Designing a Nanobody Against Sulfurtransferase DsrE

A surface that mixes charged, polar and nonpolar groups poses a chemical problem: a binder must cover the nonpolar parts while compensating the others for the water it displaces. The site considered here on sulfurtransferase DsrE is such a surface, and the binder is a nanobody. All structures and outcomes below are computed rather than measured, and real binding may differ.

Target sequence: MKFAIALFCAAHAPSSRRALLFAQAALAGGHEIVRLFFYQDGVYSASNAIVAPQDEQDIARQWREFVSAHQLDSVVCIAAALRRGVLNQDEATRYQRSAVSLEAPWELSGLGQLHDAAQAADRLICFGGP

Starting nanobody: QVQLQESGGGLVQPGGSLRLSCAASGSISSMNRVGWYRQAPGKQREPVAISLRGGGTYYAEPVKGRFTISRDNAQNKVYLQMNSLKPEDTAVYYCWLKNSRTAETSWGQGTQVTVSS

Predicted starting complex, target first:
């Protein structure tokens, strides 16, 4: 089965951990993840500037490792990221900002990527949304 | 479906350099993820370097600082510059493209890279 997965919540939110566990189980079950799409507060999962408290799991790091290990198509919504100060090198340069907190494997793109993923997938699963 | 053809493989001594080229039969514009995988004998195919949407790049840890991916969208070509080659880099190298709209994957036929004294 082909899944598209959309995350609306930050890495520290319980739904982010549930989403990660679902994605891991889907691949272990022989399913395909067509695209991960990080929207709204979900964009914080892709920030390399987030520091997990000493006694908590670093879910953002686990997302990065999982995406890299499986070379998942992972998109962070550019409008939501810009609004939240999550910038890659190109956008930081474009807007004359010094902070860069988004890097590979994460890709900035628009909501069209979520739409295309939903068309290509058998199921769209959303975590942490309204 | 886009057809991919690699070239530039061969035999090289440790510390040497090679440049791989991949010609695509269609557009590889910024809407597609393109790059290189490799497969050593008895091992699974693994990612090496990928050119991402929006100009980002991914490099596998063993090749960081030694390999450089680039793309020429006008000529529909993808390149992999491989410097400071090691025997561990010996593998068949495959050009790879993932269509962003359809999620379809295309593979080249592969080119052999052998690093040996």
């Amino acid at each position: 089965m082909k899944f598209a997965i959309a995350l609306f919540c930050a890495a520290h939110a319980p739904s982010s951990r549930r989403a990660l566990l679902f994605a891991q189980a889907a691949l272990a079950g022989g399913h395909e993840i067509v695209r991960l799409f990080f929207y709204q507060d979900g964009v914080y999962s892709a920030s390399n500037a987030i520091v997990a408290p000493q006694d908590e799991q670093d879910i953002a790091r686990q997302w990065r490792e999982f995406v890299s290990a499986h070379q998942l198509d992972s998109v962070v919504c550019i409008a939501a990221a810009l609004r939240r100060g999550v910038l890659n090198q190109d956008e930081a340069t474009r807007y004359q900002r010094s902070a860069v907190s988004l890097e590979a494997p994460w890709e900035l793109s628009g909501l069209g990527q979520l739409h295309d993923a939903a068309q290509a997938a058998d199921r769209l699963i959303c975590f942490g949304g309204p | 479906q886009v057809q991919l053809q690699e070239s530039g493989g061969g035999l090289v001594q440790p510390g040497g350099s090679l440049r791989l080229s991949c010609a695509a039969s269609g557009s590889i514009s910024s809407m597609n993820r393109v790059g290189w995988y490799r497969q050593a004998p008895g091992k699974q195919r693994e990612p090496v370097a990928i050119s991402l949407r929006g100009g980002g790049t991914y490099y596998a840890e063993p090749v960081k600082g030694r390999f450089t991916i680039s793309r020429d969208n006008a000529q529909n070509k993808v390149y992999l510059q491989m410097n400071s080659l090691k025997p561990e880099d010996t593998a068949v190298y495959y050009c790879w493209l993932k269509n962003s709209r359809t999620a379809e994957t295309s593979w080249g036929q592969g080119t052999q890279v052998t690093v040996s004294s």

Numbering is sequential along each chain and follows no antibody scheme. Every edit is made in the nanobody, on the best sequence so far, called the working design.

The first variant, Arg33Tyr, shows a large loss in predicted binding. Arg33, in the binding loop CDR1, lies against target Asp73 and forms a salt bridge with target Glu107. Tyrosine offers bulk but no positive charge for these acids, and the variant cannot be placed reliably on the target.

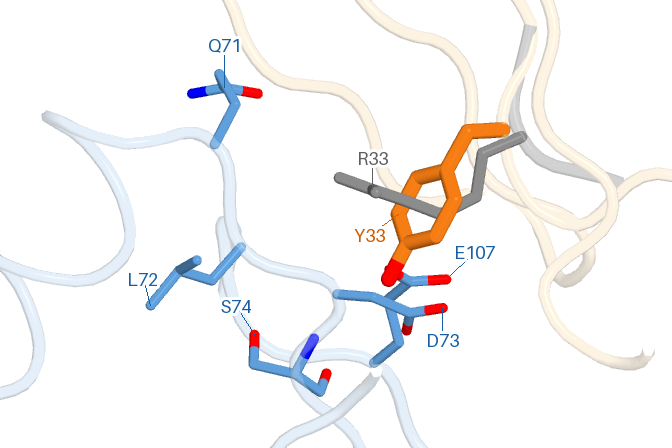
Arg33Tyr overlaid on the earlier pose near target Asp73 and Glu107, with the old side chain gray, the new one orange and target residues blue. Only one of the repeated predictions is pictured each time, with dashes for its possible hydrogen bonds; the text counts only contacts that most of the models share.

For Arg33Gly, the predicted strength of binding shrinks sharply. Glycine removes the side chain that meets both acids, and again no dependable pose emerges. Since a large and a small replacement fare alike, the missing charge is the likelier cause.

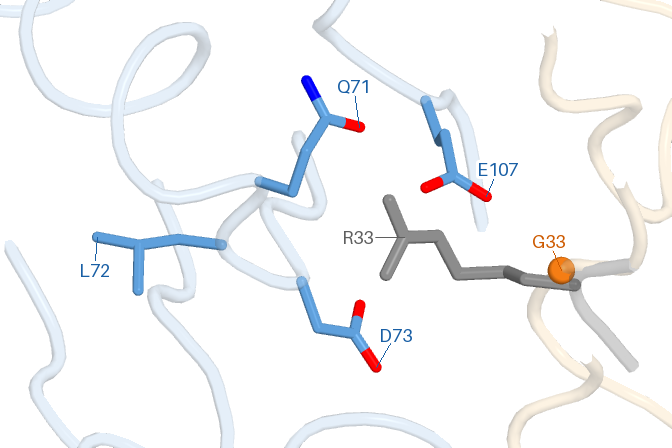
Arg33Gly overlaid on the earlier pose near target Asp73 and Glu107.

After Arg53Pro/Thr57Leu, modelled binding deteriorates. In CDR2, Arg53 makes salt bridges with target Asp73 and Glu107, a backbone hydrogen bond to Glu107 and a hydrogen bond to target Gln113, while Thr57 only grazes target Ala104. Proline lacks both the charge and a backbone NH, but the pose is uncertain and neither edit can be blamed alone.

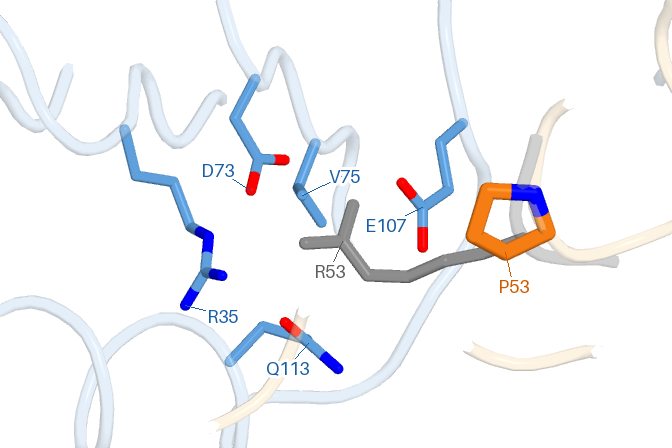
Arg53Pro with target Arg35, Asp73, Glu107 and Gln113.

Arg101Gln leaves predicted affinity about the same. This CDR3 position just brushes target Asp116 and Ala120 with either side chain, so its charge seems to contribute little. The working design keeps Arg101.

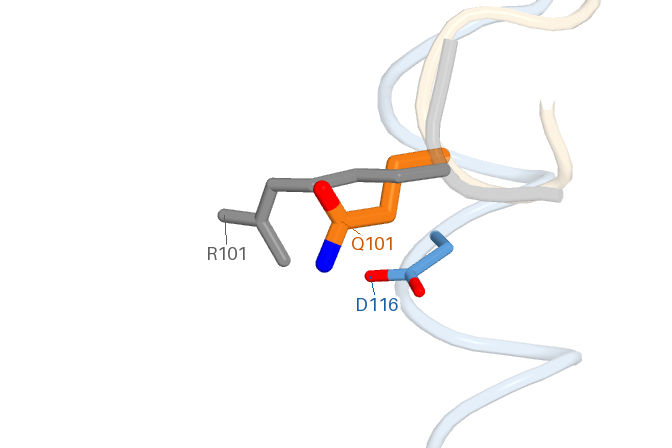
Arg101Gln with target Asp116.

Taken on its own, Tyr58Gly is predicted to disfavor binding. The CDR2 tyrosine rests against target Gln71, whereas glycine scarcely reaches target Ala104. Binder Arg33 gains hydrogen bonds to the target backbone and binder Lys98 meets target Asp73, but binder Arg53 loses its bridge to Asp73 and its backbone bond to target Glu107. The gains apparently do not repay these losses and the missing ring.

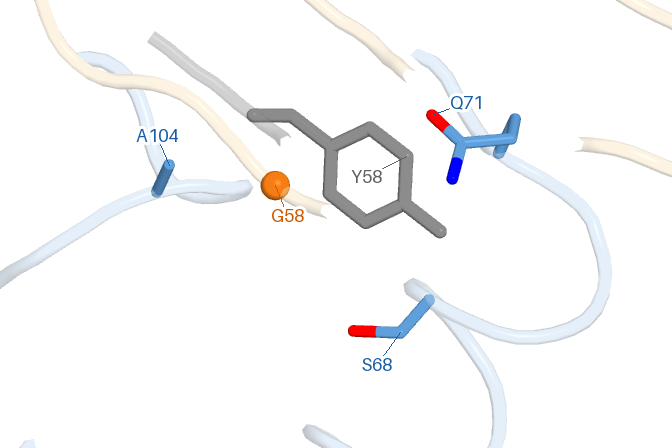
Tyr58Gly with target Ser68, Gln71 and Ala104.

The Arg53His variant shows a loss in computed binding relative to the working design. Histidine is shorter than arginine and mostly neutral, so it probably cannot maintain the bridges to target Asp73 and Glu107. Its pose is too uncertain to confirm this.

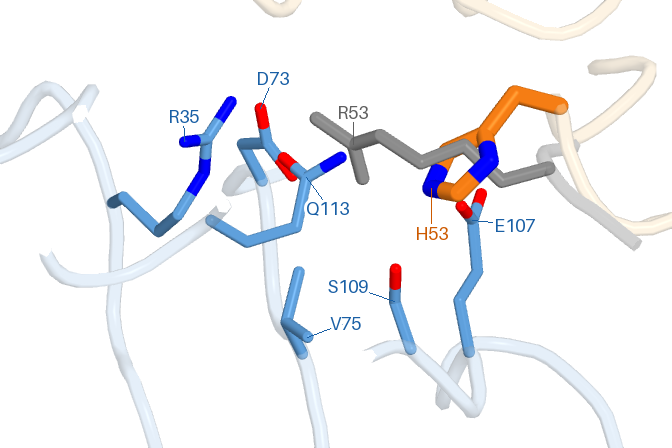
Arg53His with target Arg35, Asp73, Glu107 and Gln113.

For Arg33Ser/Lys98Tyr, expected binding strength falls steeply, and no reliable pose is found. Lys98, in CDR3, only skims target Glu32 before the edit. Removing Arg33 from the target's acids could explain the result, as in the earlier variants, although the tyrosine's share is unknown.

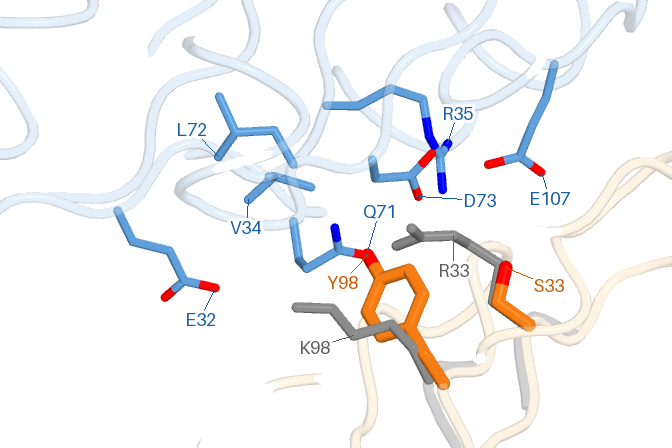
Arg33Ser/Lys98Tyr overlaid on the earlier pose near target Glu32, Asp73 and Glu107.

After Leu52Gly, predicted binding remains comparable. The CDR2 leucine lies across target Ala104, Pro105 and Glu107, and glycine retains only a faint contact with Glu107. The contacts do not explain why the lost packing costs so little. Leu52 stays.

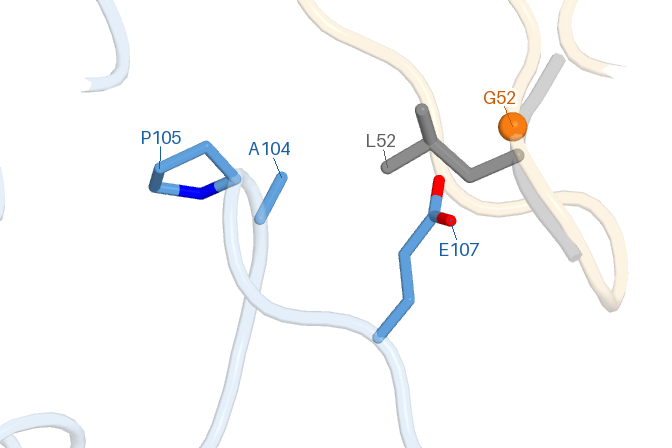
Leu52Gly with target Ala104, Pro105 and Glu107.

Gly56Ser/Ala103Leu has little effect on modelled affinity. Position 56, in CDR2, makes no lasting contact either way. In CDR3, Ala103 touches only target Val34, while leucine also reaches target Arg35, Asp116, Ala117 and Ala120, and binder Lys98 gains a salt bridge with target Asp73. The broader contact brings no clear benefit, so the starting sequence remains the working design.

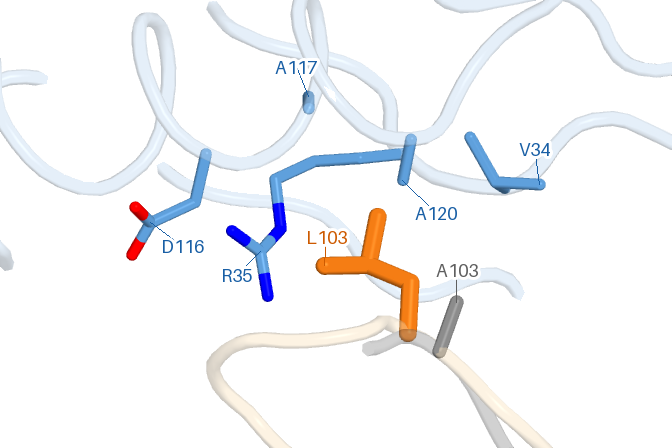
Ala103Leu with target Val34, Arg35, Asp116, Ala117 and Ala120.

Taken as a pair, Lys98Arg/Ala103Leu is predicted to favor binding. Where lysine hardly reaches target Glu32, Arg98 forms a salt bridge with target Asp73 and a hydrogen bond to the backbone of target Val34. Leu103 extends from Val34 across target Arg35, Asp116 and Ala120. Arginine's broad guanidinium group can serve several partners at once, which may distinguish this variant from the previous one, though it may need the leucine alongside it. Both edits enter the working design.

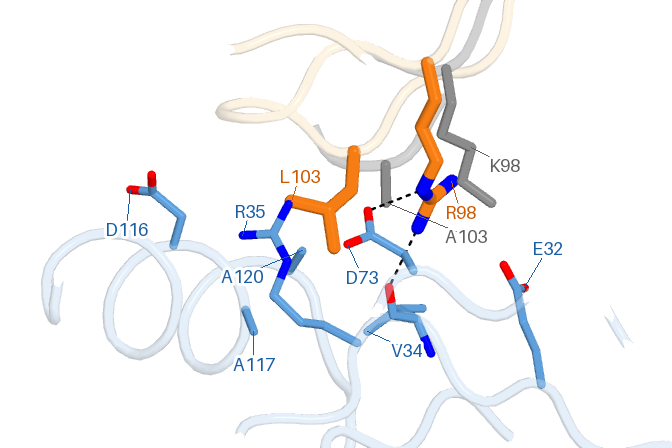
Lys98Arg/Ala103Leu with target Glu32, Val34, Arg35, Asp73, Asp116 and Ala120.

With Leu52Arg, the result is a loss in predicted binding. Arginine still lies against target Pro105 and Glu107 but gives up target Ala104, and binder Leu103 parts from target Asp116. No salt bridge to Glu107 appears. Because glycine is tolerated here, the cost probably comes from accommodating a long, unpaired cation more than from removing leucine.

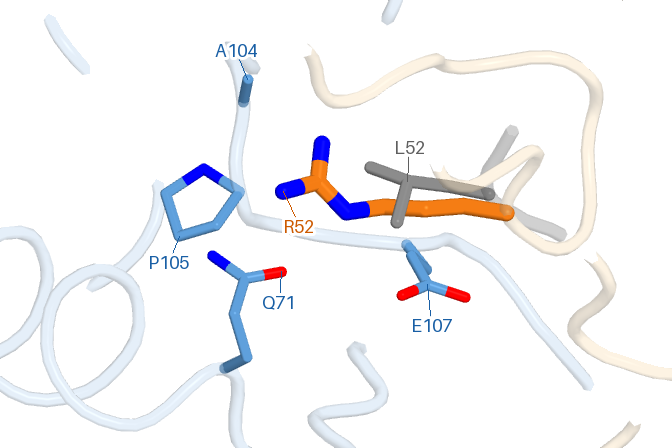
Leu52Arg with target Ala104, Pro105 and Glu107.

For Arg101Tyr/Leu103Gln, computed binding weakens. Tyr101 loses the arginine's marginal contact with target Asp116, and Gln103 keeps only target Val34 from the leucine's patch. Binder Arg98 also abandons target Asp73 and the Val34 backbone for a salt bridge with target Glu32. A polar amide plausibly suits this partly nonpolar patch less well than leucine, but the two edits are not separated.

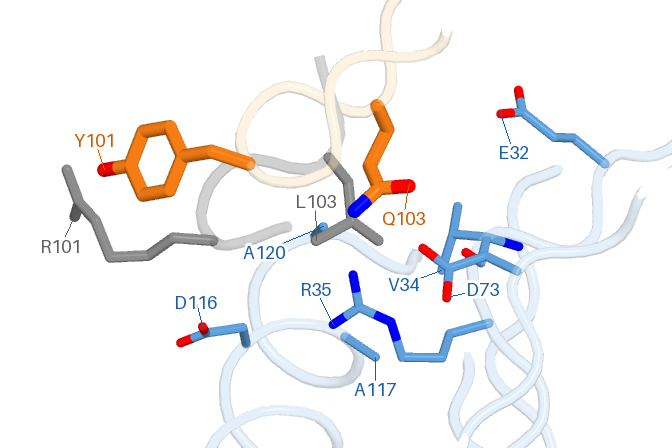
Arg101Tyr/Leu103Gln with target Glu32, Val34, Asp73, Asp116 and Ala120.

After Ser100Gly, modelled binding improves. This CDR3 position keeps its backbone hydrogen bond to target Arg35, and the changes occur elsewhere. Binder Asn32 gains hydrogen bonds to target Asp73 and Glu107, and binder Arg33 moves its salt bridge from Glu107 to Asp73. Binder Arg53 loses its own bridge to Asp73 but also escapes the like charge of target Arg35. Glycine's small size and flexibility may let the loops settle differently. The edit is carried forward.

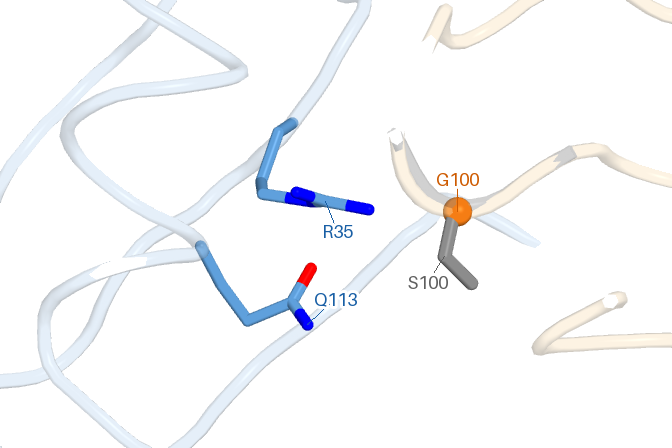
Ser100Gly with target Arg35 and Gln113.

Ile50Leu boosts predicted affinity. The CDR2 side chain exchanges contact with target Gln71 for contact with the nonpolar ring of target Pro105. Binder Tyr37 now meets Gln71, and binder Tyr58 adds target Ser68 and Ala104. Isoleucine and leucine differ only in branching, so the gain probably reflects a closer match of shape. Leu50 joins the working design.

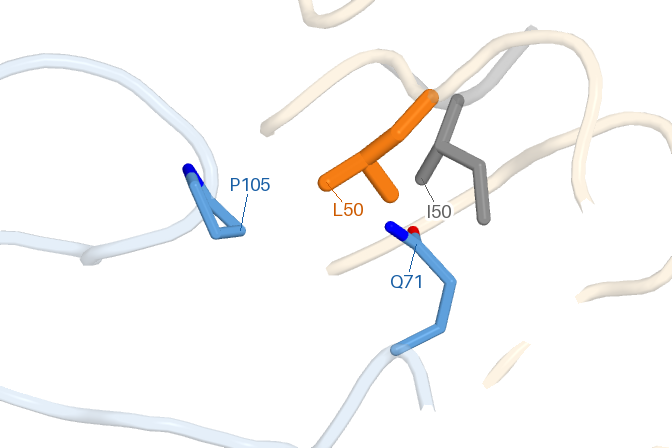
Ile50Leu with target Gln71 and Pro105.

On its own, Asn32Leu is expected to disfavor binding strongly. In CDR1, leucine still touches target Glu107 but cannot donate the asparagine's hydrogen bond. Binder Arg33 switches its bridge from target Asp73 back to Glu107 and trades the backbone of target Ser74 for that of Leu72, while binder Leu52 replaces Leu50 against target Pro105. The amide thus seems to organize its neighbors as well as satisfy a carboxylate.

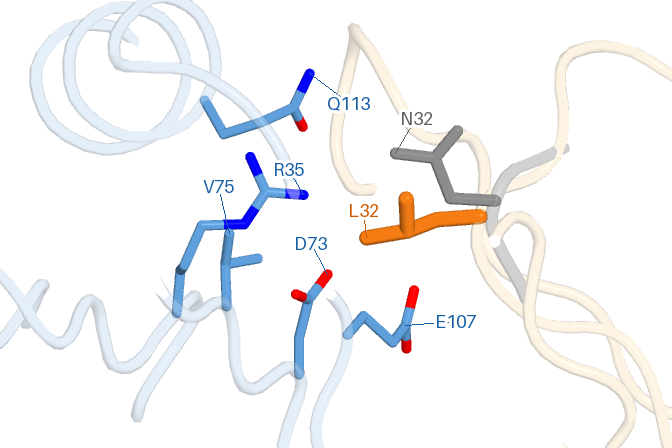
Asn32Leu with target Arg35, Asp73 and Glu107.

The Leu50Tyr variant shows a large loss in computed binding. Tyrosine makes a hydrogen bond to target Gln71 in place of the packing against target Pro105, and binder Arg33 loses its hold on target Asp73 and the Ser74 backbone. The larger ring probably disturbs the fit, at a cost the new bond cannot cover.

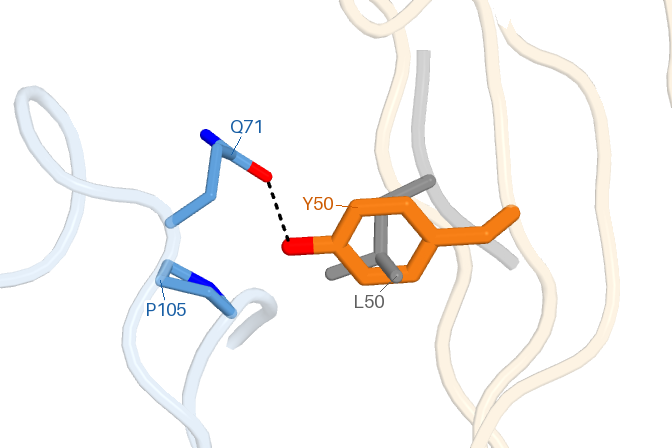
Leu50Tyr with target Gln71 and Pro105.

The best design overall is Ile50Leu/Lys98Arg/Ser100Gly/Ala103Leu. Its predicted binding is far better than that of the starting nanobody, and its interface is modelled with confidence.

Final nanobody: QVQLQESGGGLVQPGGSLRLSCAASGSISSMNRVGWYRQAPGKQREPVALSLRGGGTYYAEPVKGRFTISRDNAQNKVYLQMNSLKPEDTAVYYCWLRNGRTLETSWGQGTQVTVSS

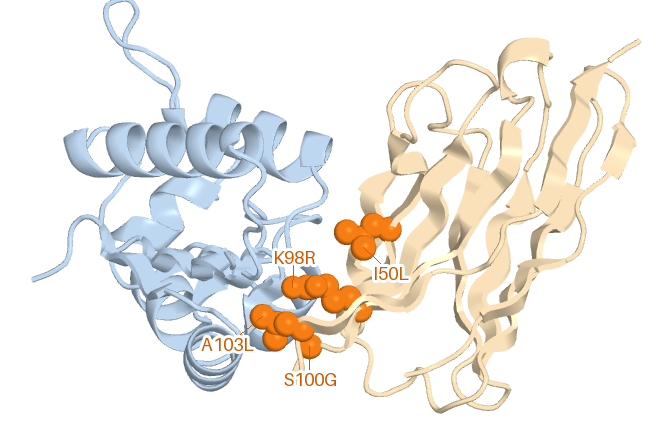
The final complex, with the target pale blue, the binder pale orange and side chains that differ from the start as orange spheres.

The predictions favor a binder that meets target Asp73 and Glu107 with well-placed cations and hydrogen bond donors. Binder Arg33 and Arg98 each pair with Asp73 and bond to the target backbone, while the amide of binder Asn32 serves Glu107. Arginine is also preferred at binder position 53 in the starting design, although it is not among the final contacts.

Around this polar center, the predictions favor leucine at binder position 50 against target Pro105, tyrosine at binder position 58 against target Ser68, Gln71 and Ala104, and glycine at binder position 100 beside target Arg35. Binder Leu103, favored in company with Arg98, covers target Val34 and the helix bearing Ala120, and the nanobody's framework residues Tyr37 and Pro47 rest on target Gln71. The binder edits to avoid are those that remove the charge at 33, put a nonpolar side chain at 32, strip the ring from 58, or introduce a bulky aromatic at 50 or an arginine at 52.